# Side-chain swaps in a minibinder against FlgN

The target is the flagellar protein FlgN from Gammaproteobacteria.

Target sequence: MNPAAQQIARKLEEGIGLAERLLQALADERTALESGNPEPLREAAARKESLFPSLQRLESELRALLPQPGSHTEALQRLDTSGRLAARHAQLRALLERCAHQNRINGGIVELSQRHIRQSLAILRGNLGPTEGTYDPRGRLHTDSTGHLLSKA

Starting binder sequence: SYIKREGKDKIKLRALRVEARNLFAEIVEFKLSPGNPGERKEKIKEFKEALKRFIETVEEFIKTSELKEEVEELKEQAKEALELLEEME

In silico complex, binder last:
Amino acid sequence: MNPAAQQIARKLEEGIGLAERLLQALADERTALESGNPEPLREAAARKESLFPSLQRLESELRALLPQPGSHTEALQRLDTSGRLAARHAQLRALLERCAHQNRINGGIVELSQRHIRQSLAILRGNLGPTEGTYDPRGRLHTDSTGHLLSKA
Amino acid sequence: SYIKREGKDKIKLRALRVEARNLFAEIVEFKLSPGNPGERKEKIKEFKEALKRFIETVEEFIKTSELKEEVEELKEQAKEALELLEEME
């Protein structure tokens, strides 16, 4: 493998390692969000934050080593006709796409938390008291799988 | 390639929203099943202290966050919860 191909190979391996670590941090973040555990959430967020600069630097370095315009797959095939560089690049892209997908899922779970916050405030504002007749103490938030009972006041 | 640093503020906001969700849910459960009078007074004090600390954290985050509208909303929600809790005394 020529020196340019070797340099790209090392950066692809570094990138795959970073993307795998990022995917794990995103999975840990999801677990913490679903369980409502702020301490593991902060820990997973810290790991996520520490990885972004390295991934951004790596992306810039890879872009500088590959021709523009044109297909990066074709450029990698020209540098290494075995197809191994192109395959590793495809692996890195797939991992980063999984990271982006997981990040979108985590954002959706955060949106559910916002609805719960609004529901909680509505209950605290409540125009219901012990003397108001329609008060249902079982209308508070529950953790079961049915949403209907969670929203009743 | 698609994951960039602009996510930092969003990550912190996500954690703060989970904290608020949990705290507000605890206050709601307390409102609906408060317990005995002595326990009630201690519990209200604990919730007030937790809300004040949370508000301070959010106020610090507002100073540097690009998500000012979302963080401001969270601050106002926590302040409202604190006011409502004080009415329960």

All structures and effects described here come from computation, not from experiment.

## K12E

Where K12E is made, the binder's predicted affinity climbs. Lys12, in the binder's first helix, has no stable partner, whereas Glu12 forms a salt bridge with target Arg42. Placing a negative charge beside that arginine probably explains the gain, although nearby contacts also shift: binder Lys8, for example, leaves target Glu49. This candidate becomes the working design.

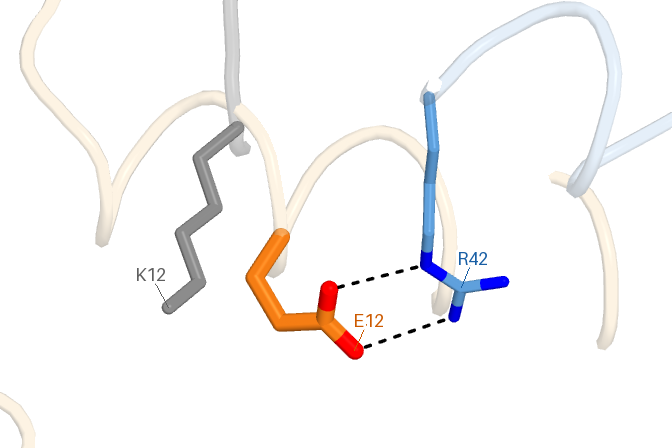
K12E beside target Arg42, with the old side chain in gray, the new one in orange and the target's residue in blue. In every panel, a dashed line is a polar contact in that particular model; the text goes by what most predictions agree on, which may be fewer bonds.

## L84E

The binder with L84E is predicted to be a hit comparable to the working design. Leu84, in the binder's third helix, rests against target Leu124 and Arg125, and glutamate keeps both contacts. Despite the opposite charges, no salt bridge to the arginine appears. The swap is not kept.

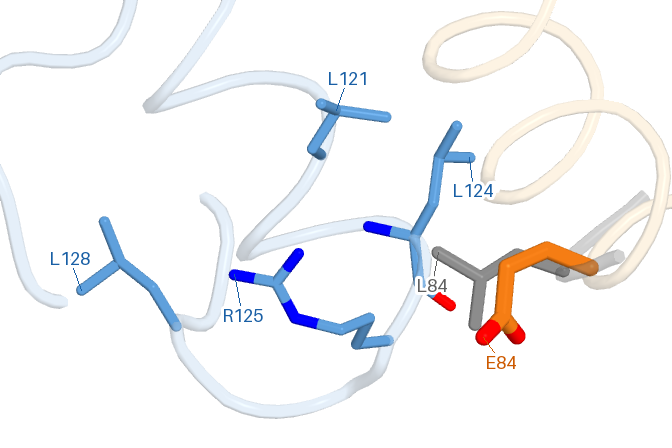
L84E with target Leu121, Leu124, Arg125 and Leu128.

## I3M and V28I

In our computational screen, I3M with V28I is predicted to leave binding essentially unchanged. Ile3, in a loop near the binder's N-terminus, touches target Leu22, Phe52, Cys99, Ala100 and Asn103; methionine keeps these and also reaches Leu26. In the binder's first helix, Ile28 meets target Ser120, Ile123 and Leu124 just as valine does. Both swaps conserve hydrophobic character, and neither is carried forward.

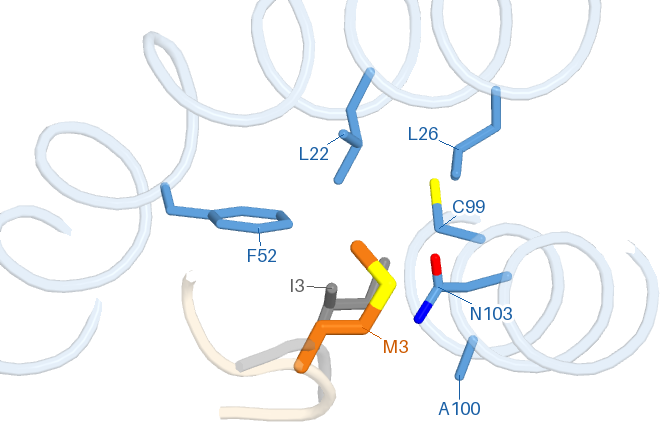
I3M among target Leu22, Leu26, Phe52, Cys99, Ala100 and Asn103.

## R21V

With R21V, the modelled grip on the target stays about the same. Arg21, in the binder's first helix, hydrogen-bonds to target Ser113 and the Leu33 backbone while lying against Ser113 and His116. Valine gives up the hydrogen bonds, keeps the packing and adds target Ile117. Binder Glu19 also gains a salt bridge to target Arg42, so gains and losses may cancel. The working design is unchanged.

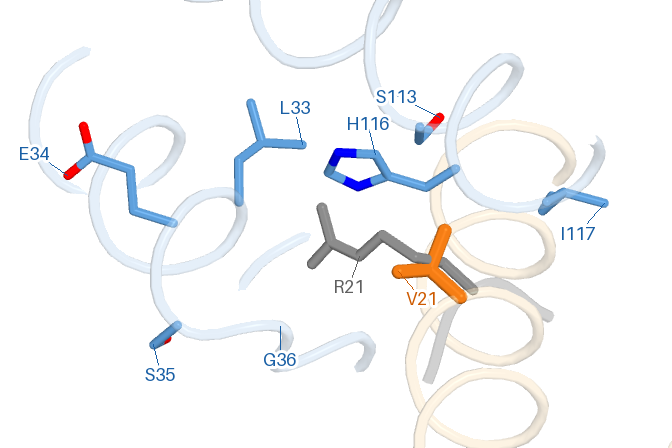
R21V with nearby target residues, including Leu33, Ser113, His116 and Ile117.

## V58I

Where V58I is made, predicted affinity is preserved. Position 58 lies in the binder's second helix, and neither valine nor isoleucine makes lasting contact with the target, which fits the neutral result. Valine stays.

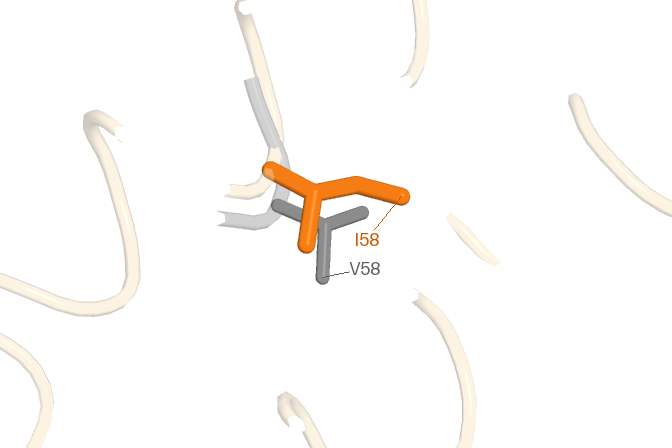
V58I, with no target residue close enough to be drawn.

## R14Q and A81E

The binder with R14Q and A81E is a far weaker predicted hit than the working design. Arg14, in the binder's first helix, forms a salt bridge with target Glu29 and lies against Leu33, Leu41 and Val110, though close to the like charge of Lys48. Ala81, in the binder's third helix, only grazes target Leu121.

This candidate cannot be placed reliably on the target, so its new contacts are unknown. Glutamine cannot keep the salt bridge, and glutamate may push a charge toward a hydrophobic surface, but the two effects cannot be separated. Both swaps are dropped.

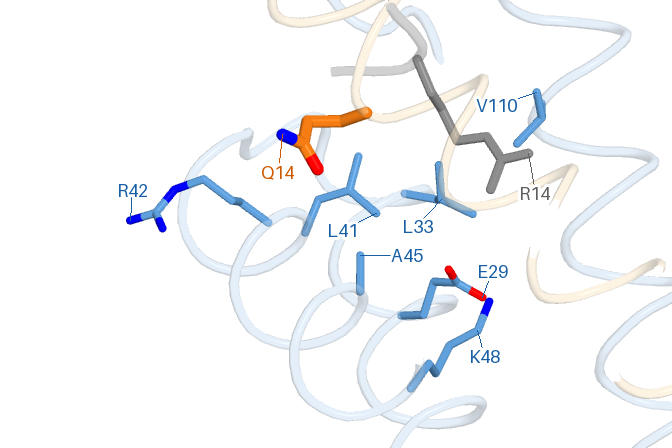
R14Q with nearby target residues, including Glu29, Leu33, Leu41, Lys48 and Val110.

## R14F and L32M

In our screen, R14F with L32M is predicted to leave binding much as it is. Binder Phe14 keeps only the contact with target Val110, losing both the attraction to Glu29 and the repulsion from Lys48. Farther along the same binder helix, Met32 brushes target Pro130, where leucine has no regular partner. The Glu29 salt bridge therefore seems dispensable, and its loss alone is unlikely to explain the previous candidate. Neither swap is kept.

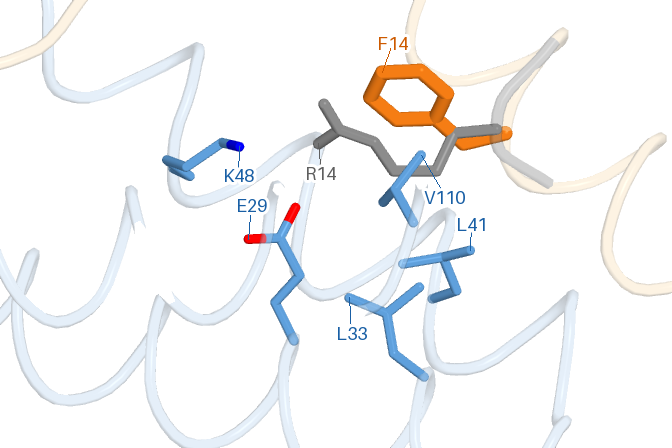
R14F with target Glu29, Leu33, Leu41, Lys48 and Val110.

## S1A and R21I

With S1A and R21I, the binder is expected to grip about as well as before. Its first residue only skims target Glu59, whether serine or alanine. Binder Ile21 behaves like the earlier valine, trading arginine's hydrogen bonds for contact with target Ile117 while staying against Ser113 and His116. Elsewhere, binder Glu19 pairs with target Arg42, and binder Arg17 loses its hydrogen bond to target Gln114. The working design stands.

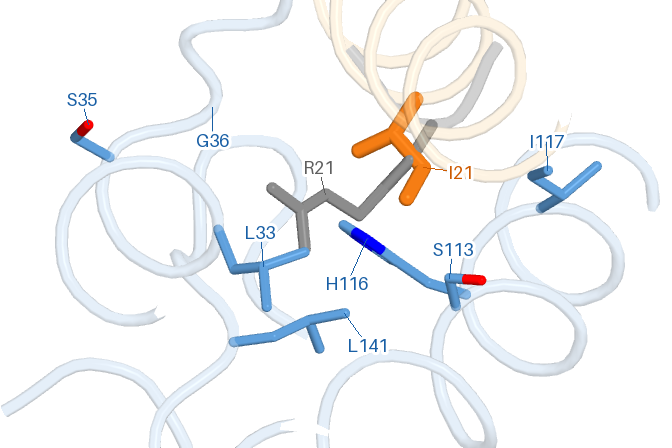
R21I with nearby target residues, including Leu33, Ser113, His116 and Ile117.

## L84F

Where L84F is made, computed affinity holds roughly steady. The binder's new aromatic ring stays on target Leu124 but loses leucine's contact with Arg125, which binder Glu80 now lies against. Binder Phe24 also parts from target Ser120. Extra bulk brings no evident benefit here, and leucine is retained.

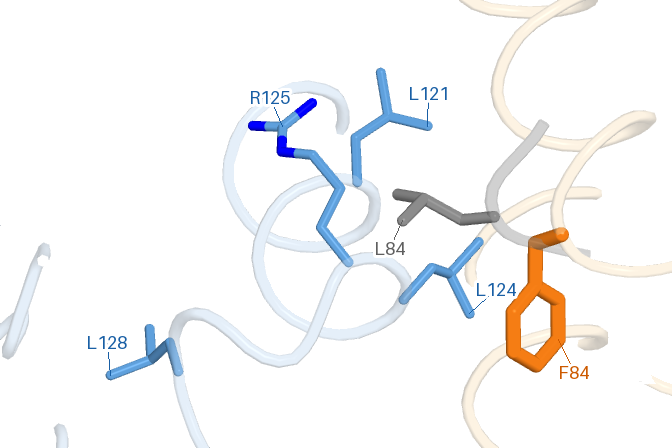
L84F with target Leu121, Leu124, Arg125 and Leu128.

## A15P

The binder with A15P is predicted to be a weaker hit than the working design. Binder Ala15 sits against target Arg42, and proline keeps that contact and adds Leu41, so local packing does not explain the loss. Proline lacks the backbone NH needed for helical hydrogen bonding and may distort the first helix. Contacts do rearrange toward the N-terminus, where binder Glu6 loses a backbone hydrogen bond with target Glu49. The swap is discarded.

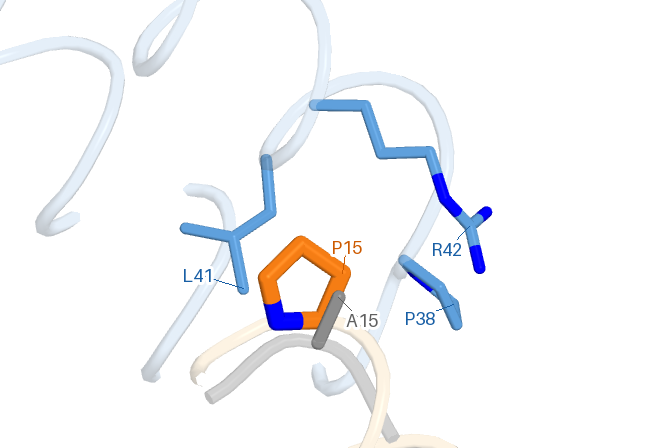
A15P with target Pro38, Leu41 and Arg42.

## L84V

Our screen predicts that L84V leaves binding about the same. The shorter side chain still reaches target Leu124 but no longer Arg125. Glutamate, phenylalanine and valine all perform like leucine, suggesting that binder position 84 is permissive. The working design keeps Leu84.

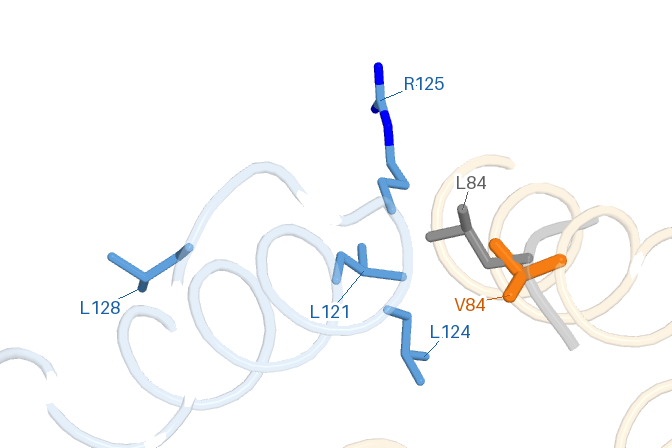
L84V with target Leu121, Leu124, Arg125 and Leu128.

## E6F

With E6F, the binder is predicted to grip the target worse. Glu6, early in the binder's first helix, sits near the like charges of target Glu29 and Glu49, but makes a salt bridge with Lys48 and a backbone hydrogen bond with Glu49. Phenylalanine finds no lasting contact, and neighboring binder Arg5 loses its salt bridge to target Glu49. The lost polar interactions apparently outweigh any relief from repulsion, and Glu6 stays.

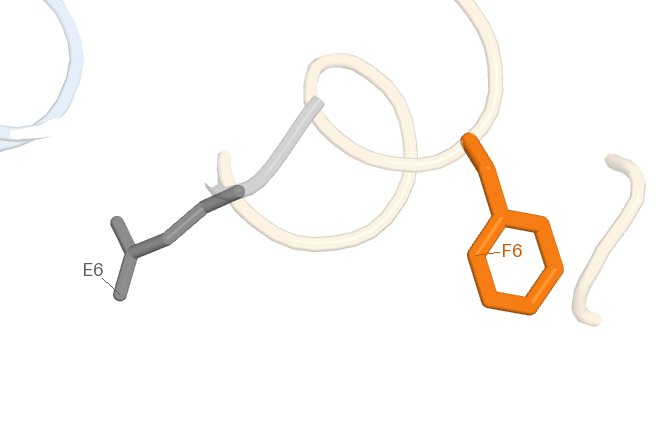
E6F, with the old binder laid onto the new pose and no target residue close enough to be drawn.

## G7A

Where G7A is made, predicted affinity rises. Binder Gly7 hardly reaches target Glu49, whereas alanine's methyl group settles against it. Binder Ile11 gains contacts with target Arg42 and Ala46, binder Glu19 pairs with that arginine, and binder Ile3 leaves target Phe52 and Cys99. Alanine also favors a helix more than glycine does, so both closer packing and a steadier first helix may contribute. G7A joins K12E in the working design.

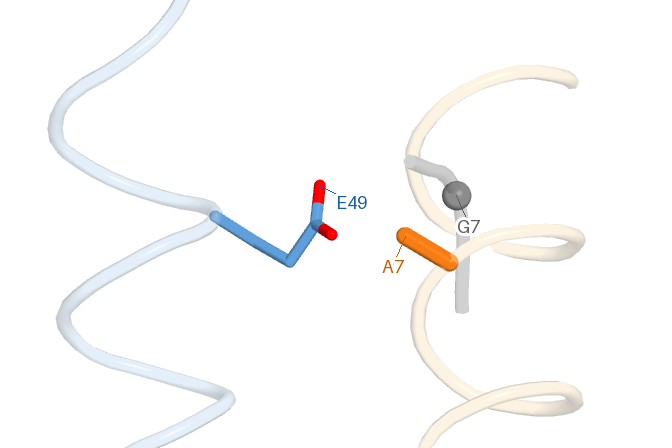
G7A beside target Glu49.

## R14T and R21V

The binder with R14T and R21V is a stronger predicted hit than the working design. Binder Thr14 gives up the salt bridge to target Glu29, escapes the like charge of Lys48, and touches Leu41 as well as Val110. Binder Val21 loses the hydrogen bond to target Ser113 but rests on Ser113, His116 and now Ile117.

Compact, uncharged side chains plausibly suit this partly hydrophobic surface better than two long arginines. R21V alone is neutral, but that comparison predates G7A and R14T is never tried alone, so the credit goes to the pair. Both enter the working design.

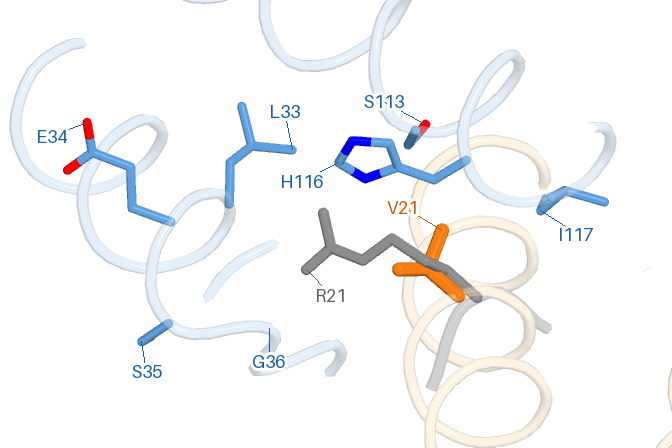
R21V with surrounding target residues, including Ser113, His116 and Ile117.

## A15L and L16Y

In our computational screen, A15L with L16Y is predicted to weaken binding greatly. Binder Leu15 touches target Pro38 and Leu41 in addition to alanine's partner, Arg42. Binder Tyr16 loses leucine's faint contact with that arginine. Along the same helix, binder Ile11, Thr14 and Val18 part from target Ala46, Val110 and Pro38, respectively. The larger residue at 15 may wedge the helix away, although tyrosine could share the blame. Neither swap is kept.

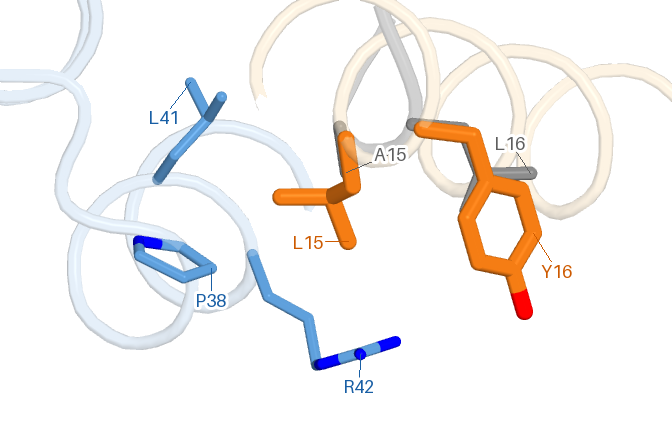
A15L and L16Y with target Pro38, Leu41 and Arg42.

## I3V

With I3V, the computed grip is about the same. In the current working design, binder Ile3 lies on target Ala46, Glu49 and Ser50, and the shorter valine keeps the latter two. This loop residue has changed partners between designs, which suggests it is not a fixed anchor. Isoleucine is retained.

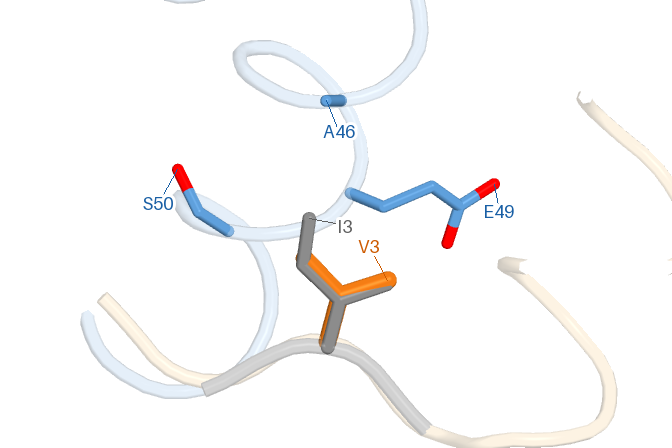
I3V with target Ala46, Glu49 and Ser50, the old binder laid onto the new pose.

## A15S and F24Y

Where A15S and F24Y are made, predicted affinity falls sharply. The binder adopts a different pose, in which Ser15 hydrogen-bonds to target Lys48 instead of resting on Arg42 as alanine does. Tyr24, also in the binder's first helix, keeps phenylalanine's contacts with target Ile117 and Leu121 but loses Ser120. Each swap adds a hydroxyl group to a packed site, where burial can be costly, and either or both could be responsible. The working design is unchanged.

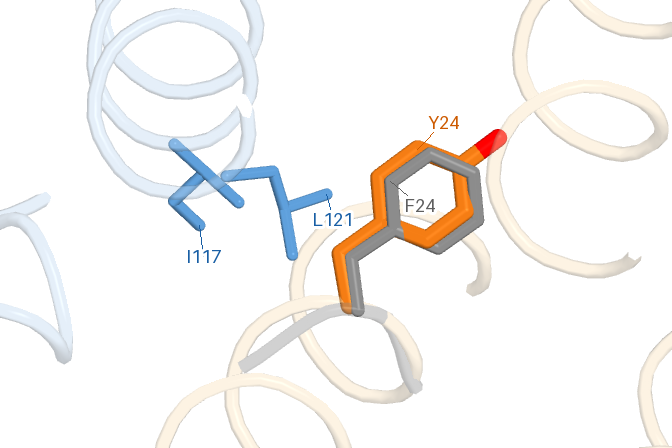
F24Y with target Ile117 and Leu121, the old binder laid onto the new pose.

## L32F

The binder with L32F is predicted to be on a par with the working design. Binder Leu32 only just reaches target Ile123, and phenylalanine makes fuller contact with it. The added hydrophobic packing brings no clear gain, for reasons the contacts do not reveal. The swap is not adopted.

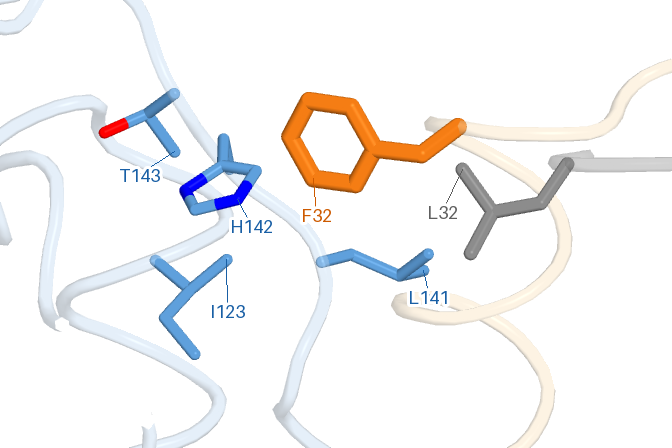
L32F with target Ile123, Leu141, His142 and Thr143.

## The design with G7A, K12E, R14T and R21V

The best design overall carries G7A, K12E, R14T and R21V. It is predicted to bind far better than the starting binder, and its interface is modelled with confidence.

Final binder sequence: SYIKREAKDKIELTALRVEAVNLFAEIVEFKLSPGNPGERKEKIKEFKEALKRFIETVEEFIKTSELKEEVEELKEQAKEALELLEEME

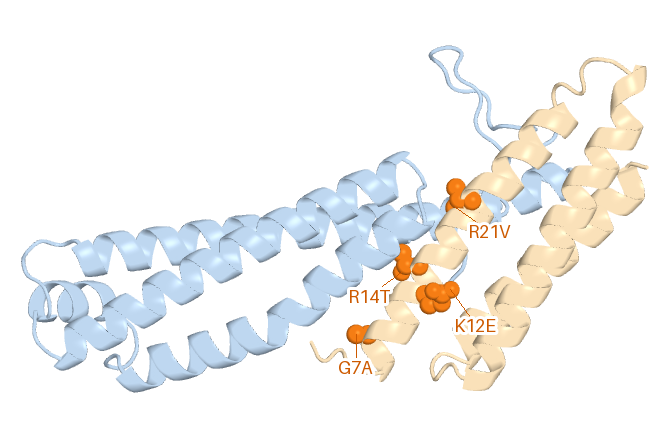
The whole final complex, with the target in pale blue, the binder in pale orange and the side chains that differ from the start as orange spheres.

## What FlgN wants from a binder

The predictions favor a first helix that presents compact side chains to the target. That means alanine at binder positions 7 and 15, against target Glu49 and Arg42, and an acid at position 12 to pair with that arginine. Binder Thr14 and Val21 are favored together, the former on target Leu41 and Val110, the latter on Ser113, His116 and Ile117. Binder Ile11 and Val18 add nonpolar packing along this face.

In the modelled complex, the binder's hydrophobic Ala20, Phe24, Ile27 and Val28 cover the target stretch from Ile117 to Leu124, supported by Gln77 and Leu84 from the binder's third helix. Binder Arg17 hydrogen-bonds to target Gln114, binder Asn22 and Lys31 bond to the target backbone, and binder Glu80 pairs with target Arg125. Most of these positions are never varied, so their importance is inferred from contacts.

The predictions argue against proline at binder position 15 and phenylalanine in place of Glu6. The largest losses come from paired swaps: R14Q with A81E, A15L with L16Y, and A15S with F24Y. Every candidate that replaces Ala15 fares worse, which makes alanine the prudent choice there. The swaps tried at binder positions 1, 3, 28, 32, 58 and 84 offer no clear predicted gain, even where they add contact.